Biochemist: The target is a DUF1579 domain-containing protein from Pseudomonadota: MNPVDRFSIETHAGPYESWPGRSRVLVGGRPADVTVPGYTLLRQFETRAGYLLVTDYDCPFEEAVTFSLLSKDLGKVLAQRTVGAMYGSYWLDDVTWTDERRFTATFVDVDGRWEFTIRDWSLPFVFSRLKMARVASSDRA

The starting nanobody, numbered sequentially along its chain, is: QLQLVESGGGLVQAGGSMRLSCAASRNTNFNQAGWHRQAPGKQRELVAKIGNINTYYADSVKGRFTISRDNTKNTVYLQMNSLKVEDTAVYYCAAATPLSTYLYWGQGTQVTVSS

Folding the sequences together gives this model.
């Protein structure tokens, strides 16, 4: 999948500590009806299901990275997954697509990888449109 | 295709200062940029990173190193003060934009701190 160049996210005024935890998505500079966690847009991709936006907080202490799958009409967030909320700082390395529905994410100096699958559909309270699984680097011998 | 070129490394006495530069091959607006280092026989470690809002420093360099950038020159800097022998390593620049799929890495520059 190739990145797109369509999206940005809102900037916030005032001190960082006062900012809300989410930012409005902008399309060509114009606001959309959806928000995403974080303050920095790291990566953006067009997918068959919609758009994948990857964001973080640009935090000086701890960092988490959120993967948000937006609908094609940009009216809603279909799924969200966050990596790294509890421990340490996660600096996004690669987002590598293995096909139209599957990608992996790696983080600098963090062992292993996170494997994601964009499902064709979901059932509320049963499974998400965005499956996430961690795979340690030693899973293959 | 984006290329990153480091410069400014070399030999310096302990207690001295040195400034590393990392220049992009074309105009770009980095949303991730940082410096890593790898000493012989050790794992690579994050030294400092700079985003659009905040900076981060490893505890081992906090207060001695300063990361900065000049977007008009597409360049990221690492100012290293009060250098110690333990800072001897190959220093690598890494950066990305919202259009990237992966971090781009420079080839590295050697920093050697002599006692």
């Amino acid at each position: 999948m190739n990145p797109v160049d369509r999206f940005s996210i809102e900037t916030h005024a005032g001190p960082y500590e006062s900012w809300p935890g989410r930012s409005r998505v902008l399309v060509g500079g114009r606001p959309a009806d959806v928000t995403v966690p974080g303050y920095t847009l790291l990566r953006q991709f067009e997918t068959r299901a919609g758009y994948l936006l990857v964001t973080d907080y640009d935090c000086p202490f701890e960092e988490a990275v959120t993967f948000s799958l937006l609908s094609k009409d940009l009216g809603k967030v279909l799924a969200q997954r966050t990596v790294g909320a509890m421990y340490g700082s996660y600096w996004l390395d690669d987002v590598t697509w293995t096909d139209e529905r599957r990608f992996t994410a790696t983080f600098v100096d963090v062992d292993g990888r996170w494997e994601f699958t964009i499902r064709d559909w979901s059932l509320p309270f049963v499974f998400s449109r965005l499956k996430m699984a961690r795979v340690a680097s030693s899973d293959r011998a | 295709q984006l290329q990153l070129v480091e410069s400014g490394g070399g030999l310096v006495q302990a207690g001295g200062s040195m400034r590393l530069s990392c220049a992009a091959s074309r105009n770009t607006n980095f949303n991730q940029a940082g410096w890593h280092r790898q000493a012989p026989g050790k794992q690579r470690e994050l030294v400092a990173k700079i985003g659009n809002i905040n900076t981060y420093y490893a505890d081992s360099v906090k207060g001695r190193f300063t990361i900065s950038r000049d977007n008009t020159k597409n360049t990221v800097y690492l100012q290293m003060n009060s250098l110690k022998v333990e800072d001897t390593a190959v220093y690598y620049c890494a950066a990305a934009t919202p259009l990237s799929t992966y971090l781009y890495w420079g080839q590295g520059t050697q920093v050697t701190v002599s006692s």

Structural biologist: Every structure here, and every gain, loss or lack of change in binding, is computed rather than measured.

Biochemist: Does serine in place of the binder's Asn31 leave the target bound more firmly?

Structural biologist: Yes, more firmly, by prediction. In CDR1, asparagine hydrogen-bonds to the backbone of target Leu41 and Leu42, whereas serine keeps only the packing against Leu42. Binder Pro98 gains contact with target Leu41, and binder Ile53 leaves target Tyr39. These shifts don't clearly explain the gain, but this variant becomes the incumbent.

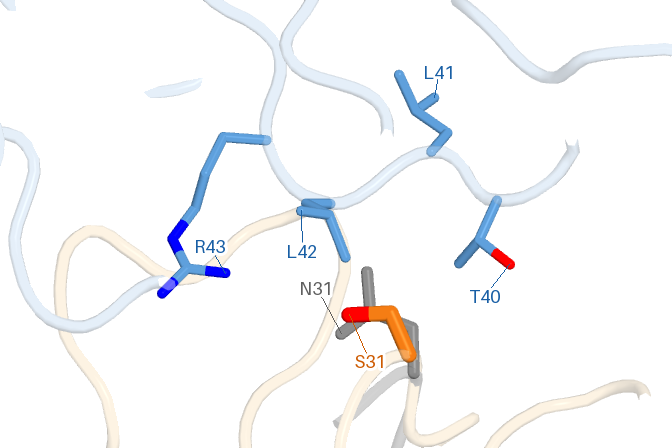
Serine (orange) in place of Asn31 (gray), with target Leu41 and Leu42 (blue). In every panel, a dashed line is a polar contact in that particular model; the description keeps to bonds found in a majority of the models.

Biochemist: Valine in place of Thr28 and serine in place of Thr101 would impair recognition. True?

Structural biologist: Not true; predicted recognition improves, and both are carried forward. CDR1 position 28 has no lasting target contact either way. In CDR3, Ser101 gives up target Pro3, retains Phe45 and Val95, and adds a backbone hydrogen bond to Arg43. That bond may help, though neither replacement is isolated.

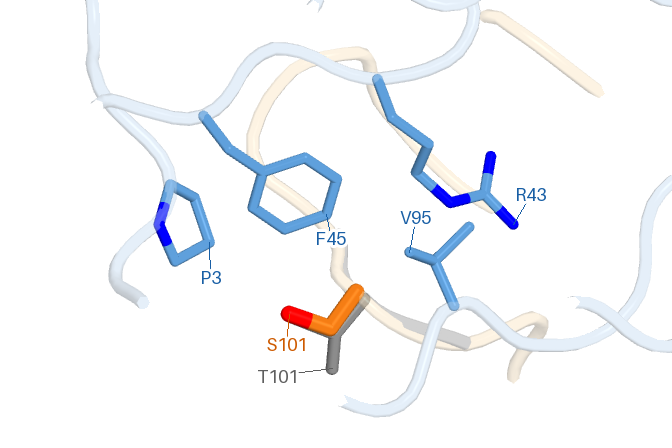
Serine in place of Thr101, with target Pro3, Arg43, Phe45 and Val95.

Biochemist: What do serine in place of Gly34, glutamine in place of Ser100 and lysine in place of Ser101 do to affinity?

Structural biologist: They lower predicted affinity sharply, leaving no reliable binding arrangement. In the incumbent, Gly34 grazes target Trp91, and both serines bond through their backbones to target Arg43. Lysine near that arginine might be repelled, but any of these replacements could contribute.

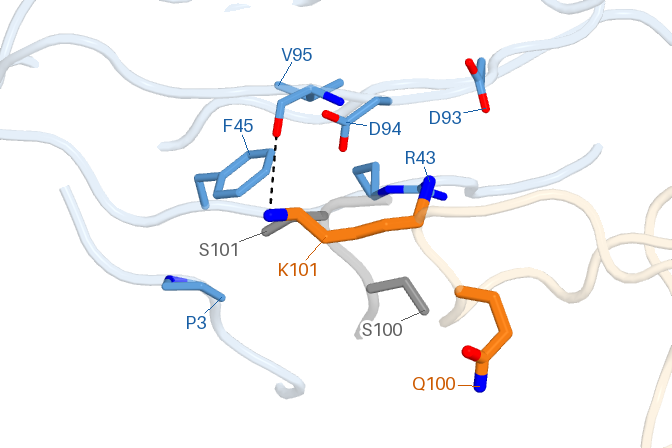
Glutamine and lysine in place of Ser100 and Ser101, with target Arg43 and Val95.

Biochemist: With tyrosine in place of Lys49 and leucine in place of Pro98, how does the binder compare with the incumbent?

Structural biologist: It is predicted to bind far worse, with its placement uncertain. CDR2's Lys49 ordinarily rests against target Trp91, while CDR3's Pro98 meets target Leu41 and pairs backbones with Gln44. Bulkier side chains may crowd either site.

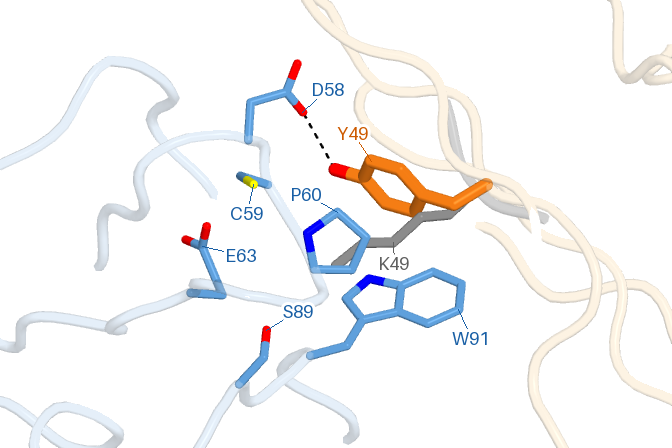
Tyrosine in place of Lys49, with target Pro60 and Trp91.

Biochemist: Is the binder improved by tryptophan in place of Pro98?

Structural biologist: It appears not; modelled binding worsens greatly. Tryptophan reaches target Ser8 and Leu41, but the backbone pairing with Gln44 disappears, as does binder Ser101's bond to target Arg43. The large ring probably displaces the loop.

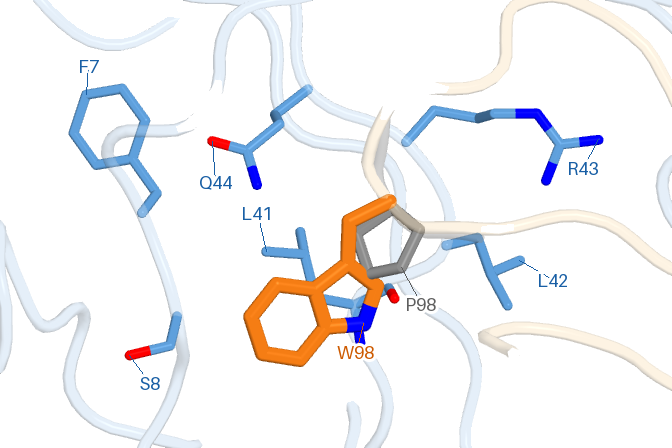
Tryptophan in place of Pro98, with target Ser8, Leu41 and Gln44.

Biochemist: Say whether aspartate in place of Asn52, isoleucine in place of Leu99 and phenylalanine in place of Leu103 raise binding.

Structural biologist: They don't; predicted binding falls steeply. The original residues engage target Asp58, Asp5 and the stretch around Asp93, respectively. No dependable complex emerges to show which contact suffers.

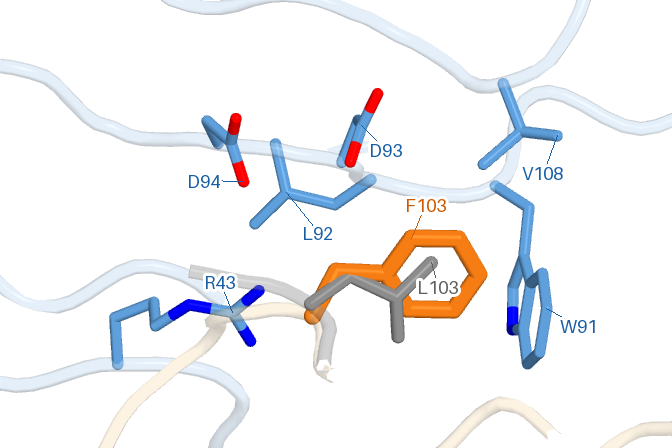
Phenylalanine in place of Leu103, overlaid on the incumbent's pose, with target Trp91 and Asp93.

Biochemist: I'm curious whether phenylalanine in place of Leu103 alone gives a firmer hold.

Structural biologist: No, the expected hold is far weaker, again without a settled pose. Leucine fits against target Trp91 and Asp93, its backbone bonding to Asp93 and Asp94. A rigid aromatic ring may be too large to allow that close approach.

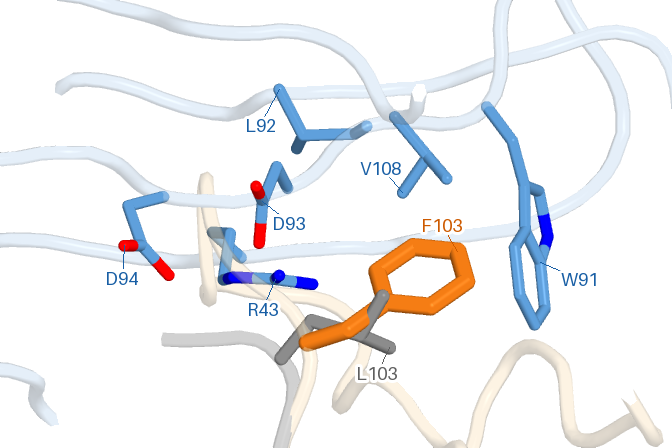
Phenylalanine in place of Leu103, overlaid on the incumbent's pose, with target Trp91, Asp93 and Asp94.

Biochemist: Glutamine in place of Ala96, tryptophan in place of Thr97 and tyrosine in place of Pro98 would impair recognition. True?

Structural biologist: True, predicted recognition is severely impaired. Ala96 and Thr97 only skim target Arg43, just before Pro98 pairs with target Gln44. Enlarging them all plausibly pushes CDR3 off that strand, though the new geometry is unresolved.

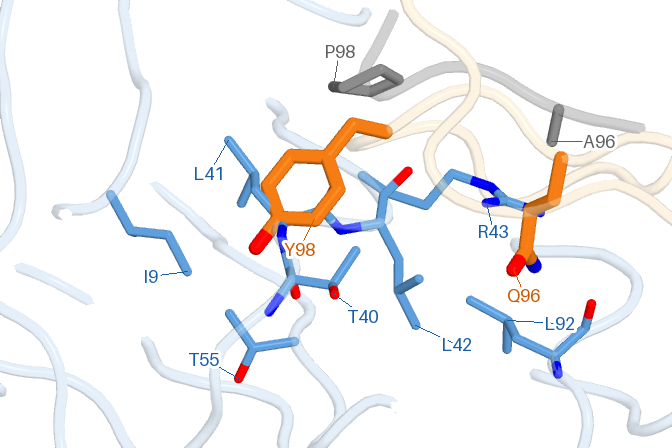
Glutamine and tyrosine in place of Ala96 and Pro98, overlaid on the incumbent's pose, with target Leu41 and Arg43.

Biochemist: Tell me what serine in place of Ala96, glutamate in place of Ser101 and phenylalanine in place of Leu103 do to affinity.

Structural biologist: They lower computed affinity greatly, with no trustworthy complex. Ala96 and Ser101 neighbour target Arg43, which might attract glutamate. However, the phenylalanine is already damaging alone, so the others can't be judged.

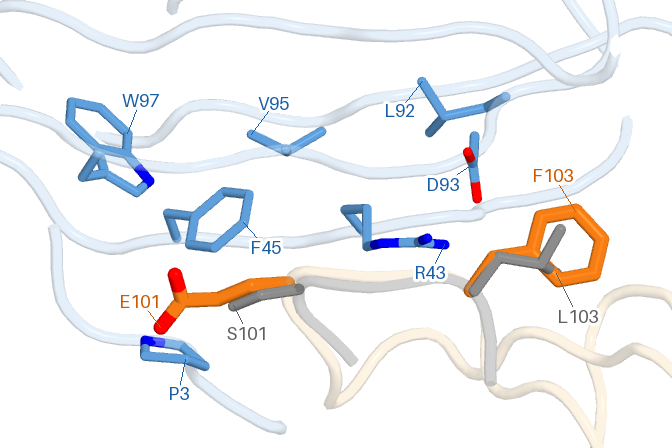
Glutamate and phenylalanine in place of Ser101 and Leu103, with target Arg43, Asp93 and Val95.

Biochemist: With histidine in place of Lys49, how does binding compare?

Structural biologist: It is predicted to be worse than the incumbent's. Histidine trades packing against target Trp91 for a hydrogen bond to it, and touches Pro60. Binder Leu46 and Ile53 also gain contacts, yet lysine's flexible chain lying against the indole may be worth more.

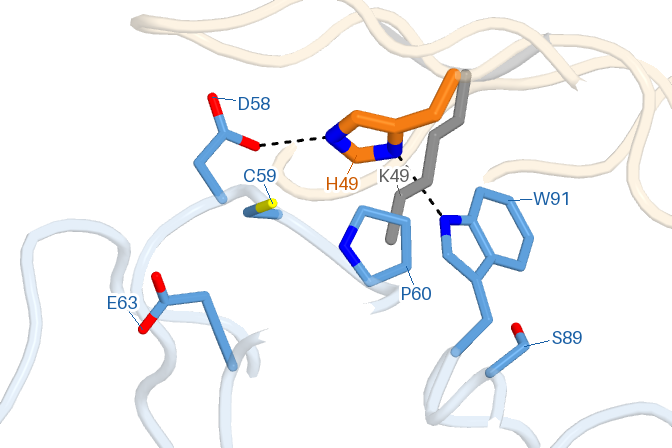
Histidine in place of Lys49, with target Pro60 and Trp91.

Biochemist: Is the binder improved by tryptophan in place of Gln32, asparagine in place of Leu99 and histidine in place of Tyr102?

Structural biologist: It appears not; modelled binding is much worse. CDR1's Gln32 nestles against target Leu42 and Trp91 and hydrogen-bonds to Arg43 and the Leu92 backbone; tryptophan merely brushes this patch. Asn99 adds a bond to target Asp5 and His102 retains target Asp94, so losing glutamine is the likeliest cause.

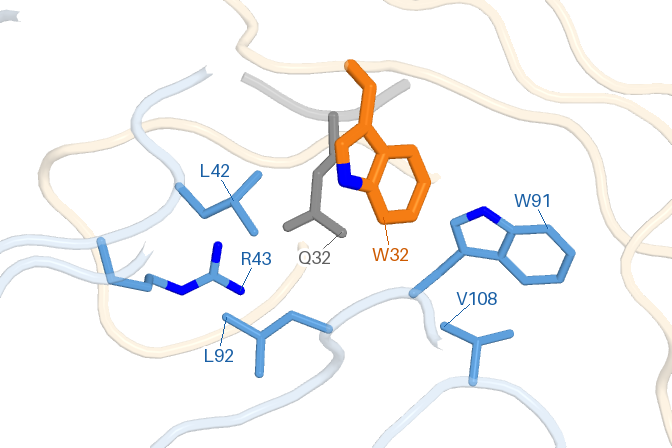
Tryptophan in place of Gln32, with target Leu42, Arg43, Trp91 and Leu92.

Biochemist: Do arginine in place of Ser31, glycine in place of Pro98 and phenylalanine in place of Tyr102 raise binding?

Structural biologist: They don't; expected binding drops heavily. The incumbent's residues lie against target Leu42, Leu41 and Asp94, respectively. This variant can't be placed with confidence, so the cause stays unclear.

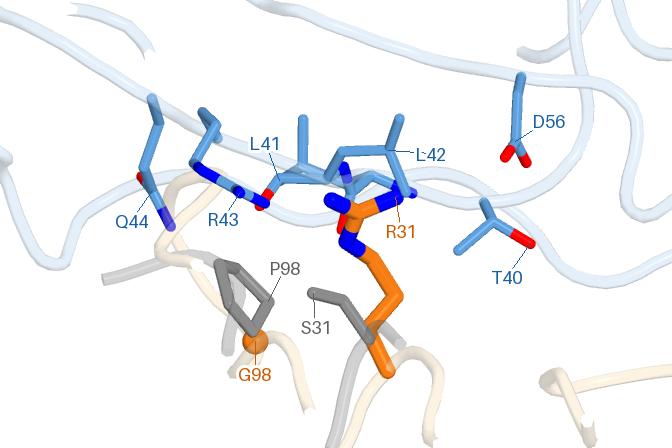
Arginine and glycine in place of Ser31 and Pro98, overlaid on the incumbent's pose, with target Leu41, Leu42 and Gln44.

Biochemist: Does glycine in place of Pro98, by itself, hold the target more firmly?

Structural biologist: No, far less firmly in the prediction. Packing against target Leu41 and pairing with Gln44 fade to glancing contact, although binder Asn54 gains packing against target Asp58. Glycine may leave the loop too flexible.

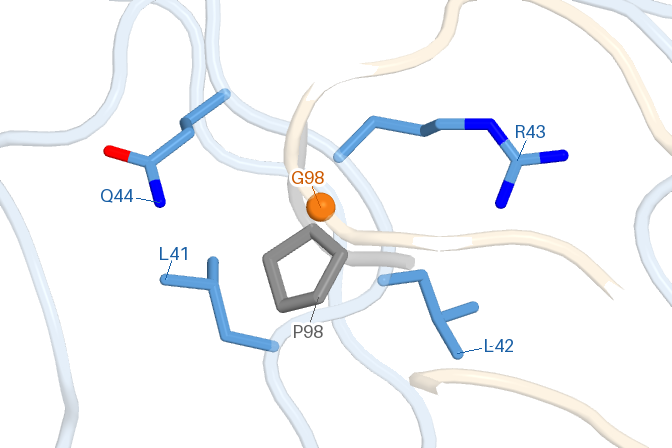
Glycine in place of Pro98, with target Leu41 and Gln44.

Biochemist: Leucine in place of Asn52, serine in place of Pro98 and glycine in place of Tyr102 would impair recognition. True?

Structural biologist: True, computed recognition suffers badly. Leu52 keeps the backbone bond to target Asp58 and reaches Thr40. But Ser98 loses the pairing with target Gln44, Gly102 scarcely meets target Asp94, and binder Leu103 loses its bond to that aspartate. CDR3 seems to loosen, with no single replacement clearly responsible.

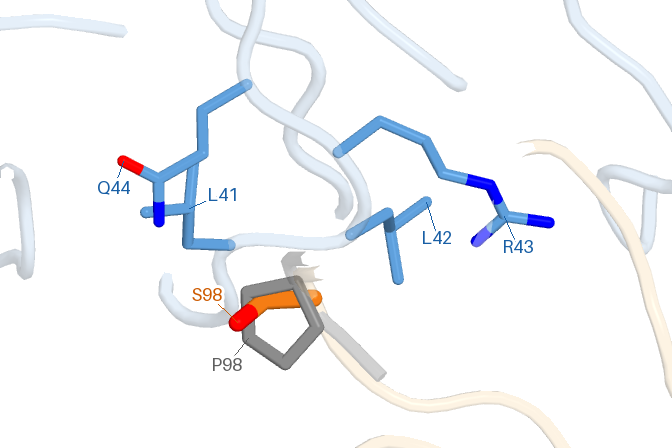
Serine in place of Pro98, with target Leu41 through Gln44.

Biochemist: What do tyrosine in place of Ala33 and glutamate in place of Ala96 do to affinity?

Structural biologist: They lower predicted affinity substantially, and no convincing pose remains. These alanines lightly touch target Trp91 and Arg43, respectively. There may be little room for larger residues, even one with a complementary charge.

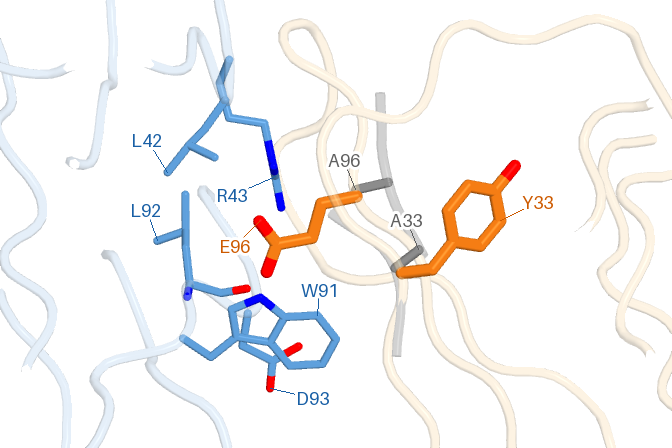
Tyrosine and glutamate in place of Ala33 and Ala96, overlaid on the incumbent's pose, with target Arg43 and Trp91.

Biochemist: With serine in place of each of Pro98, Leu99 and Tyr102, how does the binder compare?

Structural biologist: It is predicted to bind better, and becomes the incumbent. Ser98 keeps target Leu41 and the Gln44 pairing, adding another hydrogen bond to Gln44. Ser99 still meets target Asp5, and Ser102 now hydrogen-bonds to target Asp94. Small hydroxyl groups may suit these polar partners enough to offset losses: binder Arg44's salt bridge to target Asp109, Leu103's bond to target Asp94, and Trp105's packing against target Val108. Ser98 also appears in a much poorer variant, so its value probably depends on its neighbours.

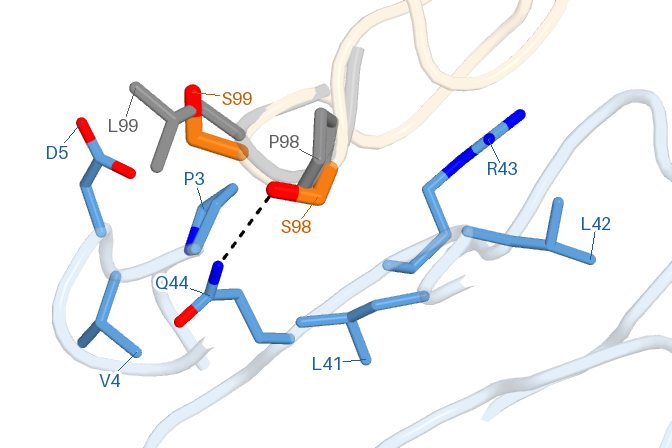
Serine in place of Pro98 and Leu99, with target Asp5, Leu41 and Gln44.

Biochemist: Which design is best overall?

Structural biologist: That variant, predicted to bind far better than the start. It carries Val28, Ser31, Ser98, Ser99, Ser101 and Ser102: QLQLVESGGGLVQAGGSMRLSCAASRNVNFSQAGWHRQAPGKQRELVAKIGNINTYYADSVKGRFTISRDNTKNTVYLQMNSLKVEDTAVYYCAAATSSSSSLYWGQGTQVTVSS

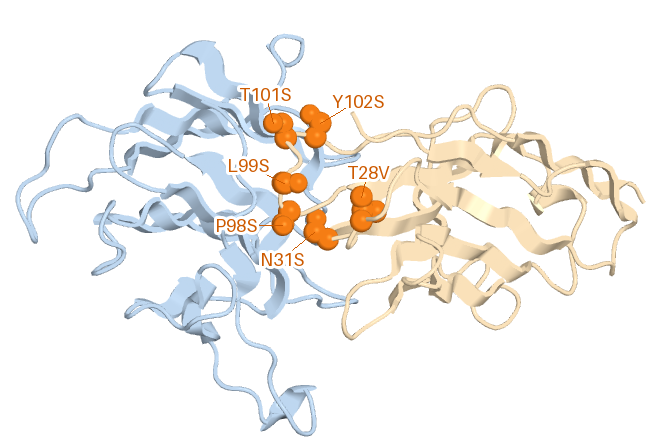
The final complex, with the target pale blue, the binder pale orange and side chains differing from the start as orange spheres.

Biochemist: What does this target want from a binder?

Structural biologist: The predictions favor surrounding target Trp91 with binder Gln32, His36, Lys49, Ala94 and Leu103, while binder residues 52 to 54 offer their backbones to target Asp58. They favor a CDR3 that pairs backbones with target Gln44, Asp93 and Val95, with small polar serines from 98 through 102, and another serine at CDR1 position 31. They disfavor glycine or tryptophan at binder position 98, phenylalanine at 103 and histidine at 49. Less certainly, since those replacements come only in combinations, they also argue against bulk at 32, 33 and 96.